Mutating an antibody Fv against the pEK499-p136 HEPN domain-containing protein

The target is the pEK499-p136 HEPN domain-containing protein from Rhizobiaceae: MSAPERIYPTLNDLKFEIGQVLVCWCFFENTMRDHLKGAGLPQQILKGPVISHWRTYIKTTYPDRAHELLEAVEKVARVRNPLAHCIHSLHADPWTERSAVIACAAPDGTVHSFSIDDLRAACTELSKLMVTPIPWAKGD

The starting Fv, with heavy and light chains each numbered sequentially: VH: EVQLVESGGGLVQPGGSLRLSCAASGFDINYVMIHWVRQAPGKGLEWVASINPYEGSTSYADSVKGRFTISADTSKNTAYLQMNSLRAEDTAVYYCARLIYLGFDYWGQGTLVTVSS VL: DIQMTQSPSSLSASVGDRVTITCRASQSVEDGLAWYQQKPGKAPKLLIYSADILQSGVPSRFSGSRSGTDFTLTISSLQPEDFATYYCQQYDSGRATFGQGTKVEIK

Computed backbone of the complex, before any changes:
């Protein structure tokens, strides 16, 4: 009697990992807002897009580590941003090795393809960034 | 409200020592850099030193390197400038200021250090 | 070290005049430049950061601009309360450098 277990990722596994990248990015954006709030930036800035403000904060406050931290964030953004806006197709066959892939087509005609391992790596990098020794903003 | 208050200035002889304090309120110094900037009487602004209190990293102007030490006590939300081997050219008003967003948005009112025989 | 060359060292102008003050960096500082106003006996006050962003509470007659390594502070219509000394400042990698200052006198 053979086990009914699949060997390779399914379409649902791929969708789960896409969701994980997007959720982890939202948590990271909240961390960026908390840093900016702790640094005393006004609420008007905190309500809008924060990544450019957070980059300036990091360059100002952590100049020795700024290049490394900002490069790591940019690497994740190159995965997350197409997933948020540009998904064109999803494919996964649980009986075929390395078949799970996402294709994203940007408006300029650029195509980005991501494997399930690319998504998992992005989530891992985001987790490292959220525990990096950057002071947390304290709530009131 | 954000506030920085310097203290510890005074008259000291050449070769002497003095310790300045910068007490911060309205924010936690762990989230920003603290700098000392000085201004000799009738002269412009001169950057002196900086600290990131969270990392403990420091930088010094060449004119004070080896003689001045910047430090912070985050439990007291206070930064310090230890000034040793003082010279007449160190005579100035010393400001502490917080650095955020590539600029100094809050400054103390300054404390006068006079180095004179 | 980055050197900041500020000009003019002083100027006199009438209320309502347009005033410009220039800072030149010896090498690129990108957007890491700020402008300050200092009145006698007072600490400096931040006017402009990131070359062209107006600090909260600063009147809109103040503006900043950049062209390469040249940075300009403009006061579009000088007011009596604008009598002060103005400084530019760059910041890079934990270190700051100030220009030598421009004294603005109002008749």
């Amino acid at each position: 009697m053979s086990a009914p277990e699949r060997i390779y990722p399914t379409l649902n596994d791929l969708k789960f990992e896409i969701g994980q990248v997007l959720v982890c990015w939202c948590f990271f954006e909240n961390t960026m807002r908390d840093h900016l709030k702790g640094a005393g930036l006004p609420q008007q800035i905190l309500k809008g897009p924060v990544i450019s403000h957070w980059r300036t904060y990091i360059k100002t406050t952590y100049p020795d580590r700024a290049h490394e931290l900002l490069e790591a964030v940019e690497k994740v953004a190159r995965v997350r941003n197409p997933l948020a806006h540009c998904i064109h197709s999803l494919h996964a066959d649980p009986w075929t090795e390395r078949s799970a892939v996402i294709a994203c087509a940007a408006p300029d005609g650029t195509v980005h393809s991501f494997s399930i391992d690319d998504l998992r790596a992005a989530c891992t990098e985001l987790s490292k960034l959220m525990v990096t020794p950057i002071p947390w903003a304290k709530g009131d | 409200e954000v506030q920085l208050v310097e203290s510890g200035g005074g008259l000291v002889q050449p070769g002497g020592s003095l310790r300045l304090s910068c007490a911060a309120s309205g924010f936690d110094i762990n989230y920003v850099m603290i700098h000392w900037v000085r201004q000799a009487p009738g002269k412009g602004l001169e950057w002196v030193a900086s600290i990131n209190p969270y990392e403990g990293s420091t930088s010094y102007a060449d004119s004070v390197k080896g003689r001045f030490t910047i430090s912070a006590d985050t439990s007291k939300n206070t930064a310090y400038l230890q000034m040793n081997s003082l010279r007449a050219e160190d005579t100035a008003v010393y400001y502490c200021a917080r650095l955020i967003y590539l600029g100094f948005d809050y400054w103390g009112q300054g404390t006068l250090v006079t180095v004179s025989s | 070290d980055i050197q900041m060359t500020q000009s003019p060292s002083s100027l006199s102008a009438s209320v309502g005049d347009r005033v410009t003050i220039t800072c030149r960096a010896s090498q690129s500082v990108e957007d890491g430049l700020a402008w300050y106003q200092q009145k006698p006996g007072k600490a400096p006050k931040l006017l402009i950061y990131s070359a062209d962003i107006l600090q909260s509470g600063v009147p809109s007659r103040f503006s900043g601009s950049r062209s390469g390594t040249d940075f300009t502070l403009t006061i579009s219509s000088l007011q009596p309360e604008d009598f002060a000394t103005y400084y530019c400042q760059q910041y890079d990698s934990g270190r700051a450098t100030f220009g030598q200052g421009t004294k603005v006198e109002i008749k």

All structures here, and the effect of every mutation, are inferred from computer predictions rather than measured.

Step 1. With heavy L99R and heavy Y101L, both in CDR-H3, the Fv is expected to be a weaker binder than the starting design, which remains the reference. In the reference, heavy L99 rests against target T60, while heavy Y101 lies against target L41, H53 and T56 and hydrogen bonds to H53. The variant has no reliable predicted pose, so its contacts are unknown. Arginine brings a long, charged side chain to a small packing contact, and leucine lacks tyrosine's ring and hydroxyl. Either could account for the loss.

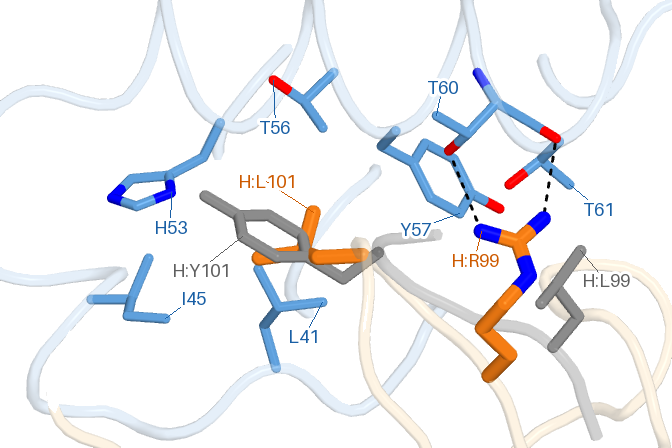
Heavy L99R and Y101L near target L41, H53, T56 and T60, with old side chains in gray, new ones in orange and target residues in blue. In every panel, a dashed line is a polar contact in that particular model; the description keeps to bonds found in a majority of the models.

Step 2. The combination of heavy V32Y and heavy Y101Q underperforms in silico and is dropped. Heavy V32, in CDR-H1, normally makes a compact nonpolar contact with target A39. The model cannot place this variant with confidence. Tyrosine may be too large beside A39, or flexible, polar glutamine may be a poor substitute for the ring at heavy 101, but the two effects cannot be separated.

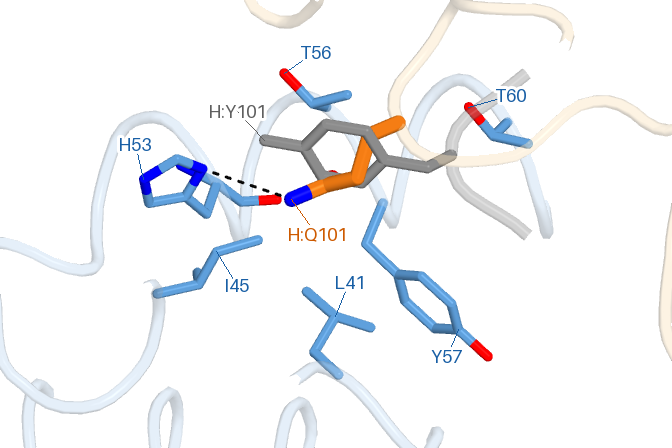
Heavy Y101Q near target L41, H53, T56 and Y57.

Step 3. Heavy L102F together with light G94N is predicted to be harmless but no improvement, so the reference stays. Heavy L102, in CDR-H3, touches target T56 and hydrogen bonds through its backbone to T60. Phenylalanine keeps both interactions and also lies against target K59 and T60. Light 94, in CDR-L3, only grazes target P63 as either glycine or asparagine. Elsewhere, heavy D28 gains a backbone hydrogen bond with target G38, and heavy Y31 reaches target H35. There seems to be room for a ring at heavy 102, though the added contacts bring no net gain.

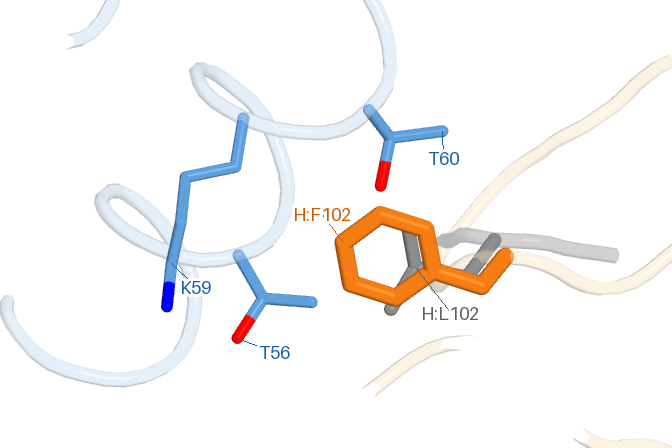
Heavy L102F beside target T56, K59 and T60.

Step 4. Pairing heavy L102I with light G94P is predicted to be harmful, and neither is kept. No dependable pose emerges to compare with the reference. Unlike leucine and phenylalanine, isoleucine branches right next to the backbone, which could disturb the hydrogen bond from heavy 102 to target T60. Proline, for its part, restricts the backbone and could reshape CDR-L3 even from a position that hardly meets the target.

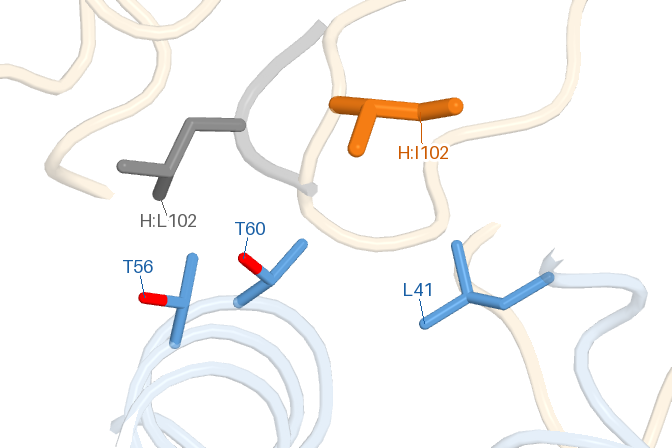
Heavy L102I near target L41, T56 and T60, with the variant laid onto the earlier design's pose.

Step 5. Heavy Y54S, in CDR-H2, is expected to make a much stronger binder and becomes the reference. The tyrosine lies against target Y62, P133, I134 and P135 and hydrogen bonds to the backbone of P133. Serine keeps only the P135 contact, but its hydroxyl bonds to the backbone of target W136, and its own backbone pairs with that of K138. Next door, heavy E55 gains packing and a backbone hydrogen bond with W136, while heavy Y31 exchanges its packing on W136 for I134. A likely explanation is that removing the bulky ring lets the target's C-terminal loop settle closely along CDR-H2.

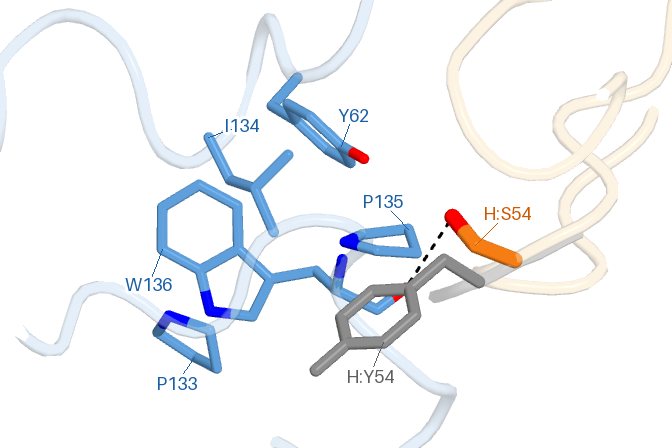
Heavy Y54S among target Y62, P133, I134, P135 and W136.

Step 6. The heavy I100T variant, altered in CDR-H3, underperforms the new reference in silico and is set aside. Isoleucine sits against target A39 and L41, with a backbone hydrogen bond to T60. Threonine only brushes these residues and Y57. Farther away, heavy N30 loses target P135, heavy Y31 loses I134, and heavy S54 loses its hydrogen bond to the W136 backbone. The smaller, more polar side chain probably fills this nonpolar spot poorly, and the slack may spread to the other heavy loops.

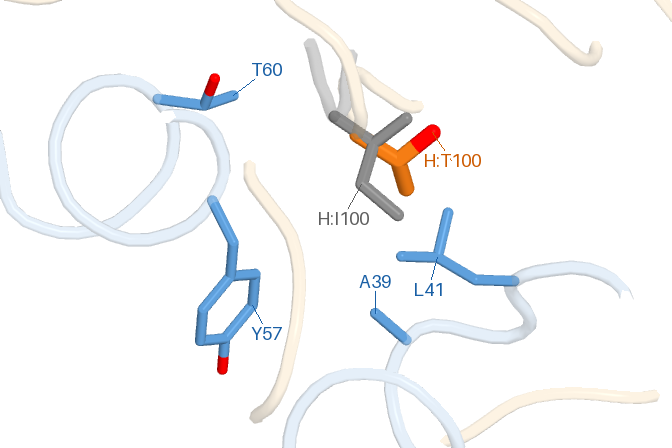
Heavy I100T near target A39, L41, Y57 and T60.

Step 7. Heavy E55Q is predicted to be helpful and joins Y54S in the reference. In CDR-H2, the glutamate touches target Y62 and W136, forms a salt bridge with R65, and pairs backbone to backbone with W136. Glutamine retains the Y62 contact and, in place of the rest, hydrogen bonds to the W136 backbone through its side chain. An amide can donate a hydrogen bond where a carboxylate cannot, which may suit the exposed backbone of this loop. The salt bridge appears to be dispensable.

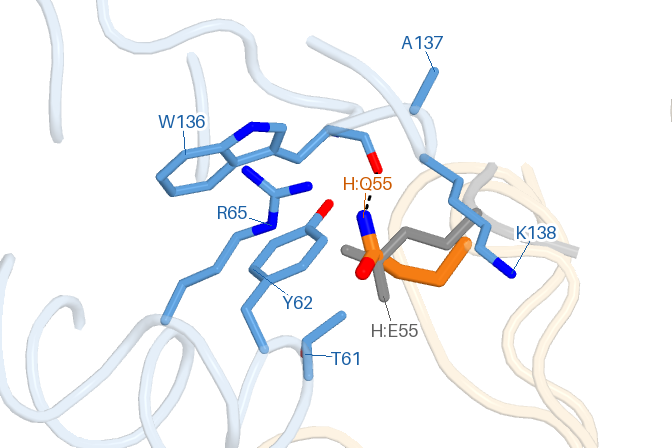
Heavy E55Q near target Y62, R65, W136 and K138.

Step 8. Light S93N, in CDR-L3, makes no appreciable difference in silico, and the reference keeps its serine. That serine rests on target P63, whereas asparagine only skims P63 and D64. The contact probably contributes little, as might be expected of a small polar residue at the rim of the interface.

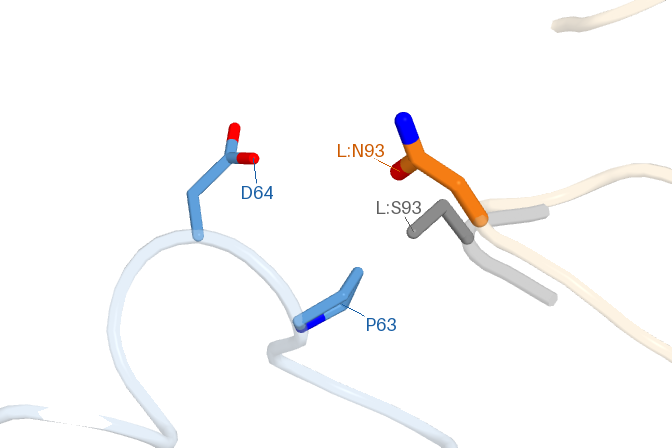
Light S93N beside target P63 and D64.

Step 9. Heavy Y31Q with heavy V32E gives what is expected to be a much weaker binder, and both are discarded. In the reference, heavy Y31 spans two parts of the target, G38 and A39 at the end of a helix and I134 and P135 in the C-terminal loop, while its backbone hydrogen bonds to Y57. Heavy V32 also touches A39. The variant's pose is too uncertain to read. Glutamine offers no broad, flat surface, and glutamate puts a charge beside an alanine, so either mutation could undermine CDR-H1.

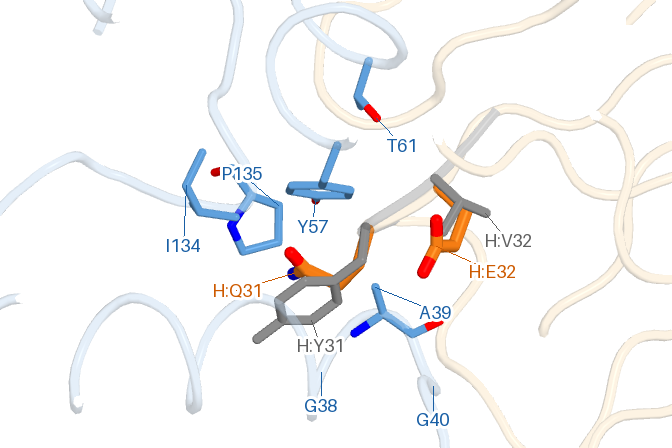
Heavy Y31Q and V32E near target G38, A39, Y57, I134 and P135, with the variant laid onto the earlier design's pose.

Step 10. Heavy H31 in place of tyrosine (Y31H) and light S93Y are together predicted to be very harmful, leaving the reference as it is. Again the model finds no convincing pose. Histidine is aromatic but smaller and more polar than tyrosine, and may not stretch from target A39 to P135. Light 93 tolerates asparagine, but a large tyrosine could crowd target P63, so the loss cannot be assigned to the heavy chain alone.

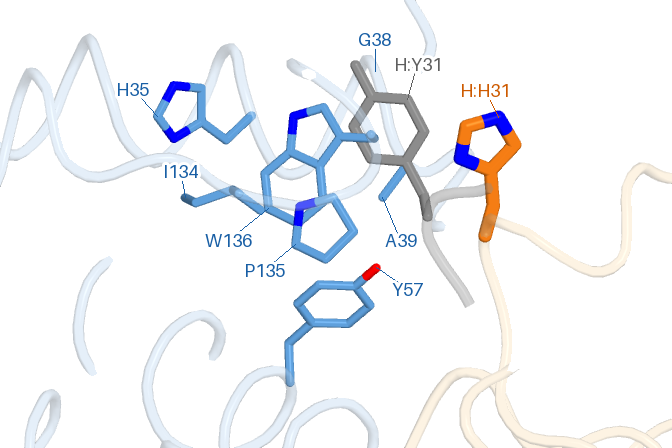
Heavy Y31H near target G38, A39, I134 and P135.

Step 11. A variant carrying heavy Y31K and heavy Y101F underperforms by a wide margin in silico and is not retained. Lysine keeps target G38, A39 and the backbone bond to Y57, and adds H35, but lets go of I134 and P135. Heavy N30 and S54 also lose P135, and S54 loses its hydrogen bond to the W136 backbone. Heavy F101 cannot hydrogen bond to target H53, yet it still lies against L41, H53 and T56 and adds Y57. The losses cluster on the target's C-terminal loop, which points to the lysine, although this pair alone cannot prove it.

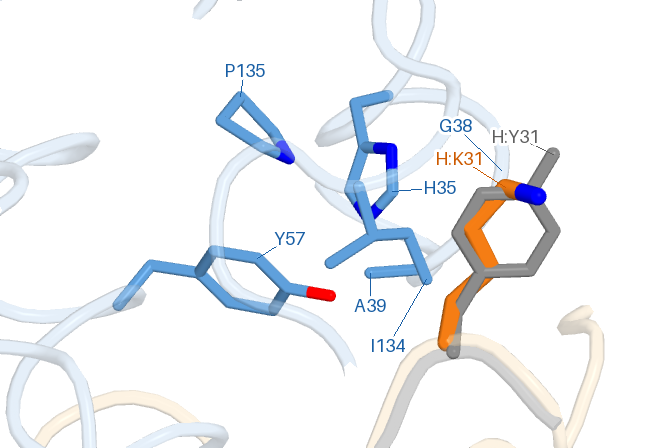
Heavy Y31K near target H35, G38, A39, I134 and P135.

Step 12. Light Y91L on its own is expected to produce a much weaker binder, so the tyrosine stays. This CDR-L3 residue both leans on target T60 and hydrogen bonds to its backbone. Leucine hardly reaches T60, and light S93 loses target P63. A new contact between heavy M33 and target T61 does not compensate. Tyrosine's length and terminal hydroxyl probably act together to hold the light chain against this helix.

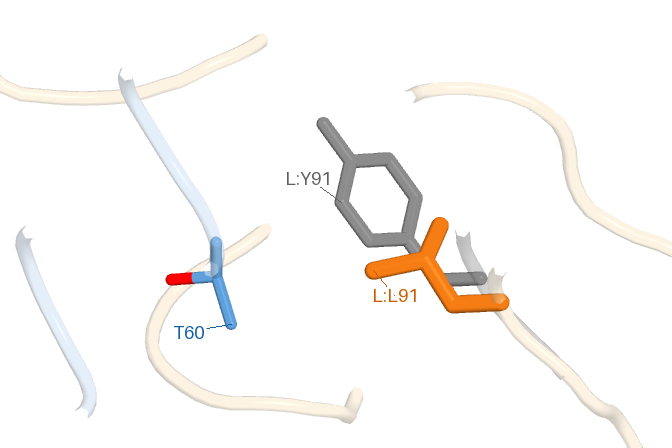
Light Y91L beside target T60.

Step 13. Heavy S54Y combined with heavy I100T is predicted to be strongly harmful and is rejected. The reference uses heavy S54 to engage target P135, W136 and K138, and heavy I100 to cover target A39, L41 and Y57. The variant yields no trustworthy pose. The result agrees with steps 5 and 6, in which tyrosine at heavy 54 and threonine at heavy 100 are each the less favored residue.

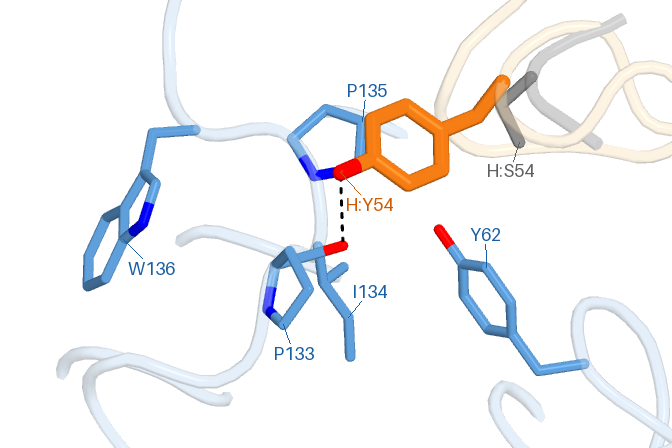
Heavy S54Y among target Y62, P133, I134, P135 and W136.

Step 14. With heavy Y101F and light S93N, the Fv outperforms the reference in silico, and both mutations are carried forward. Phenylalanine gives up the hydrogen bond to target H53 but extends its packing from L41, H53 and T56 to include L36, I45 and Y57. Light Y49 now hydrogen bonds to H53 instead. Light N93 again only skims target P63 and D64, heavy I100 loses target A39, and light D31 loses a salt bridge with target K59. Since S93N alone is neutral in step 8, Y101F is the likely source of the gain: without a hydroxyl, the ring may sit better in this largely hydrophobic pocket. That also strengthens the case against heavy Y31K in step 11.

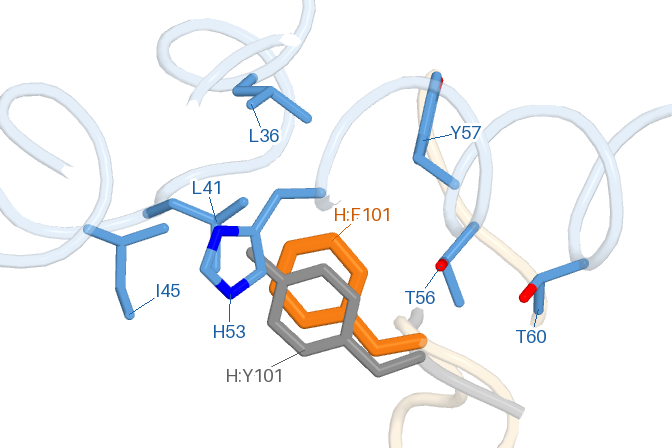
Heavy Y101F among target L36, L41, I45, H53, T56 and Y57.

Step 15. The framework mutation light Y49L leads to a much weaker predicted binder and is not adopted. Leucine cannot make the tyrosine's hydrogen bond to target H53 and has no stable contact with the target. Light S56 also loses its hydrogen bond to target Q44, and light Y91 loses both its packing and its hydrogen bond at T60. The salt bridge from light D31 to target K59 returns without rescuing the design. Although outside the CDRs, Y49 seems to help position the light chain.

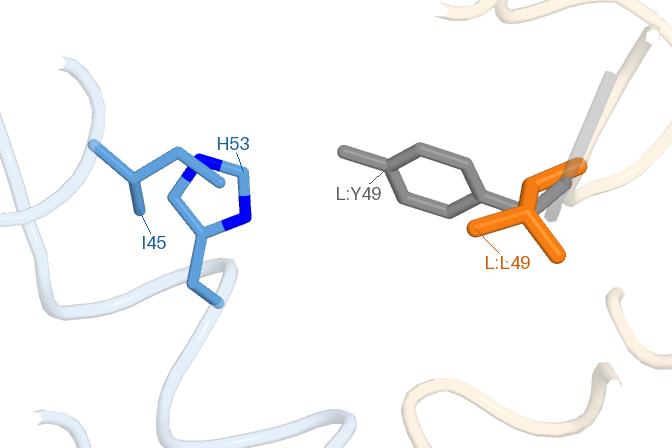
Light Y49L near target I45 and H53.

Step 16. Heavy L99M is predicted to be harmless, with no clear benefit, and the reference keeps leucine. Methionine rests on target T60 just as leucine does. Heavy I100 gains a backbone hydrogen bond to T60, light D31 bridges to target K59, and light N93 settles on target P63, yet these additions do not show in the outcome. Either medium-sized nonpolar side chain appears adequate here.

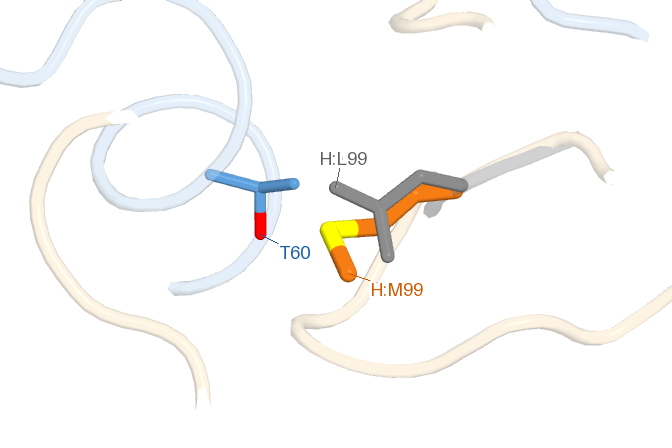
Heavy L99M beside target T60.

The best design overall is the reference from step 14, carrying heavy Y54S, E55Q and Y101F and light S93N. It has a confidently modelled interface and is expected to be a much stronger binder than the starting Fv.

Its sequence is: VH: EVQLVESGGGLVQPGGSLRLSCAASGFDINYVMIHWVRQAPGKGLEWVASINPSQGSTSYADSVKGRFTISADTSKNTAYLQMNSLRAEDTAVYYCARLIFLGFDYWGQGTLVTVSS VL: DIQMTQSPSSLSASVGDRVTITCRASQSVEDGLAWYQQKPGKAPKLLIYSADILQSGVPSRFSGSRSGTDFTLTISSLQPEDFATYYCQQYDNGRATFGQGTKVEIK

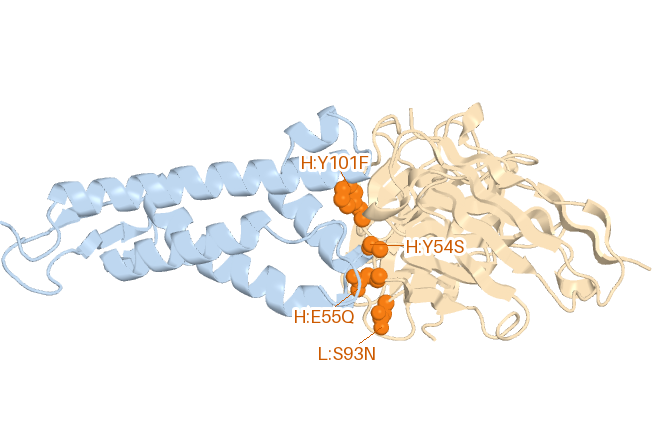
The whole final complex, with the target in pale blue, the binder in pale orange and the side chains that differ from the start as orange spheres.

For this target, the predictions favor hydrogen bonds to the backbone of the C-terminal loop around W136, made by a small serine at heavy 54 and a neutral glutamine at heavy 55. They also favor keeping tyrosine at heavy 31, where it links that loop to target G38 and A39, although every replacement there comes paired with another mutation. In CDR-H3, the preference is for nonpolar side chains: isoleucine at heavy 100 against target L41 and Y57, and phenylalanine at heavy 101 in the pocket lined by target L36, L41, I45, H53, T56 and Y57. The light chain needs its tyrosines at 49 and 91, which hydrogen bond to target H53 and the T60 backbone.

There is some latitude at heavy 99 (leucine or methionine), heavy 102 (leucine or phenylalanine), light 93 (serine or asparagine) and light 94 (glycine or asparagine). The predictions argue against tyrosine at heavy 54, threonine at heavy 100 and leucine at light 49 or 91. Less firmly, they discourage losing the ring at heavy 101 or putting bulk or charge at heavy 32. Salt bridges to target K59 and R65 do not track with better predicted binding, so the packing and hydrogen bonds above take priority.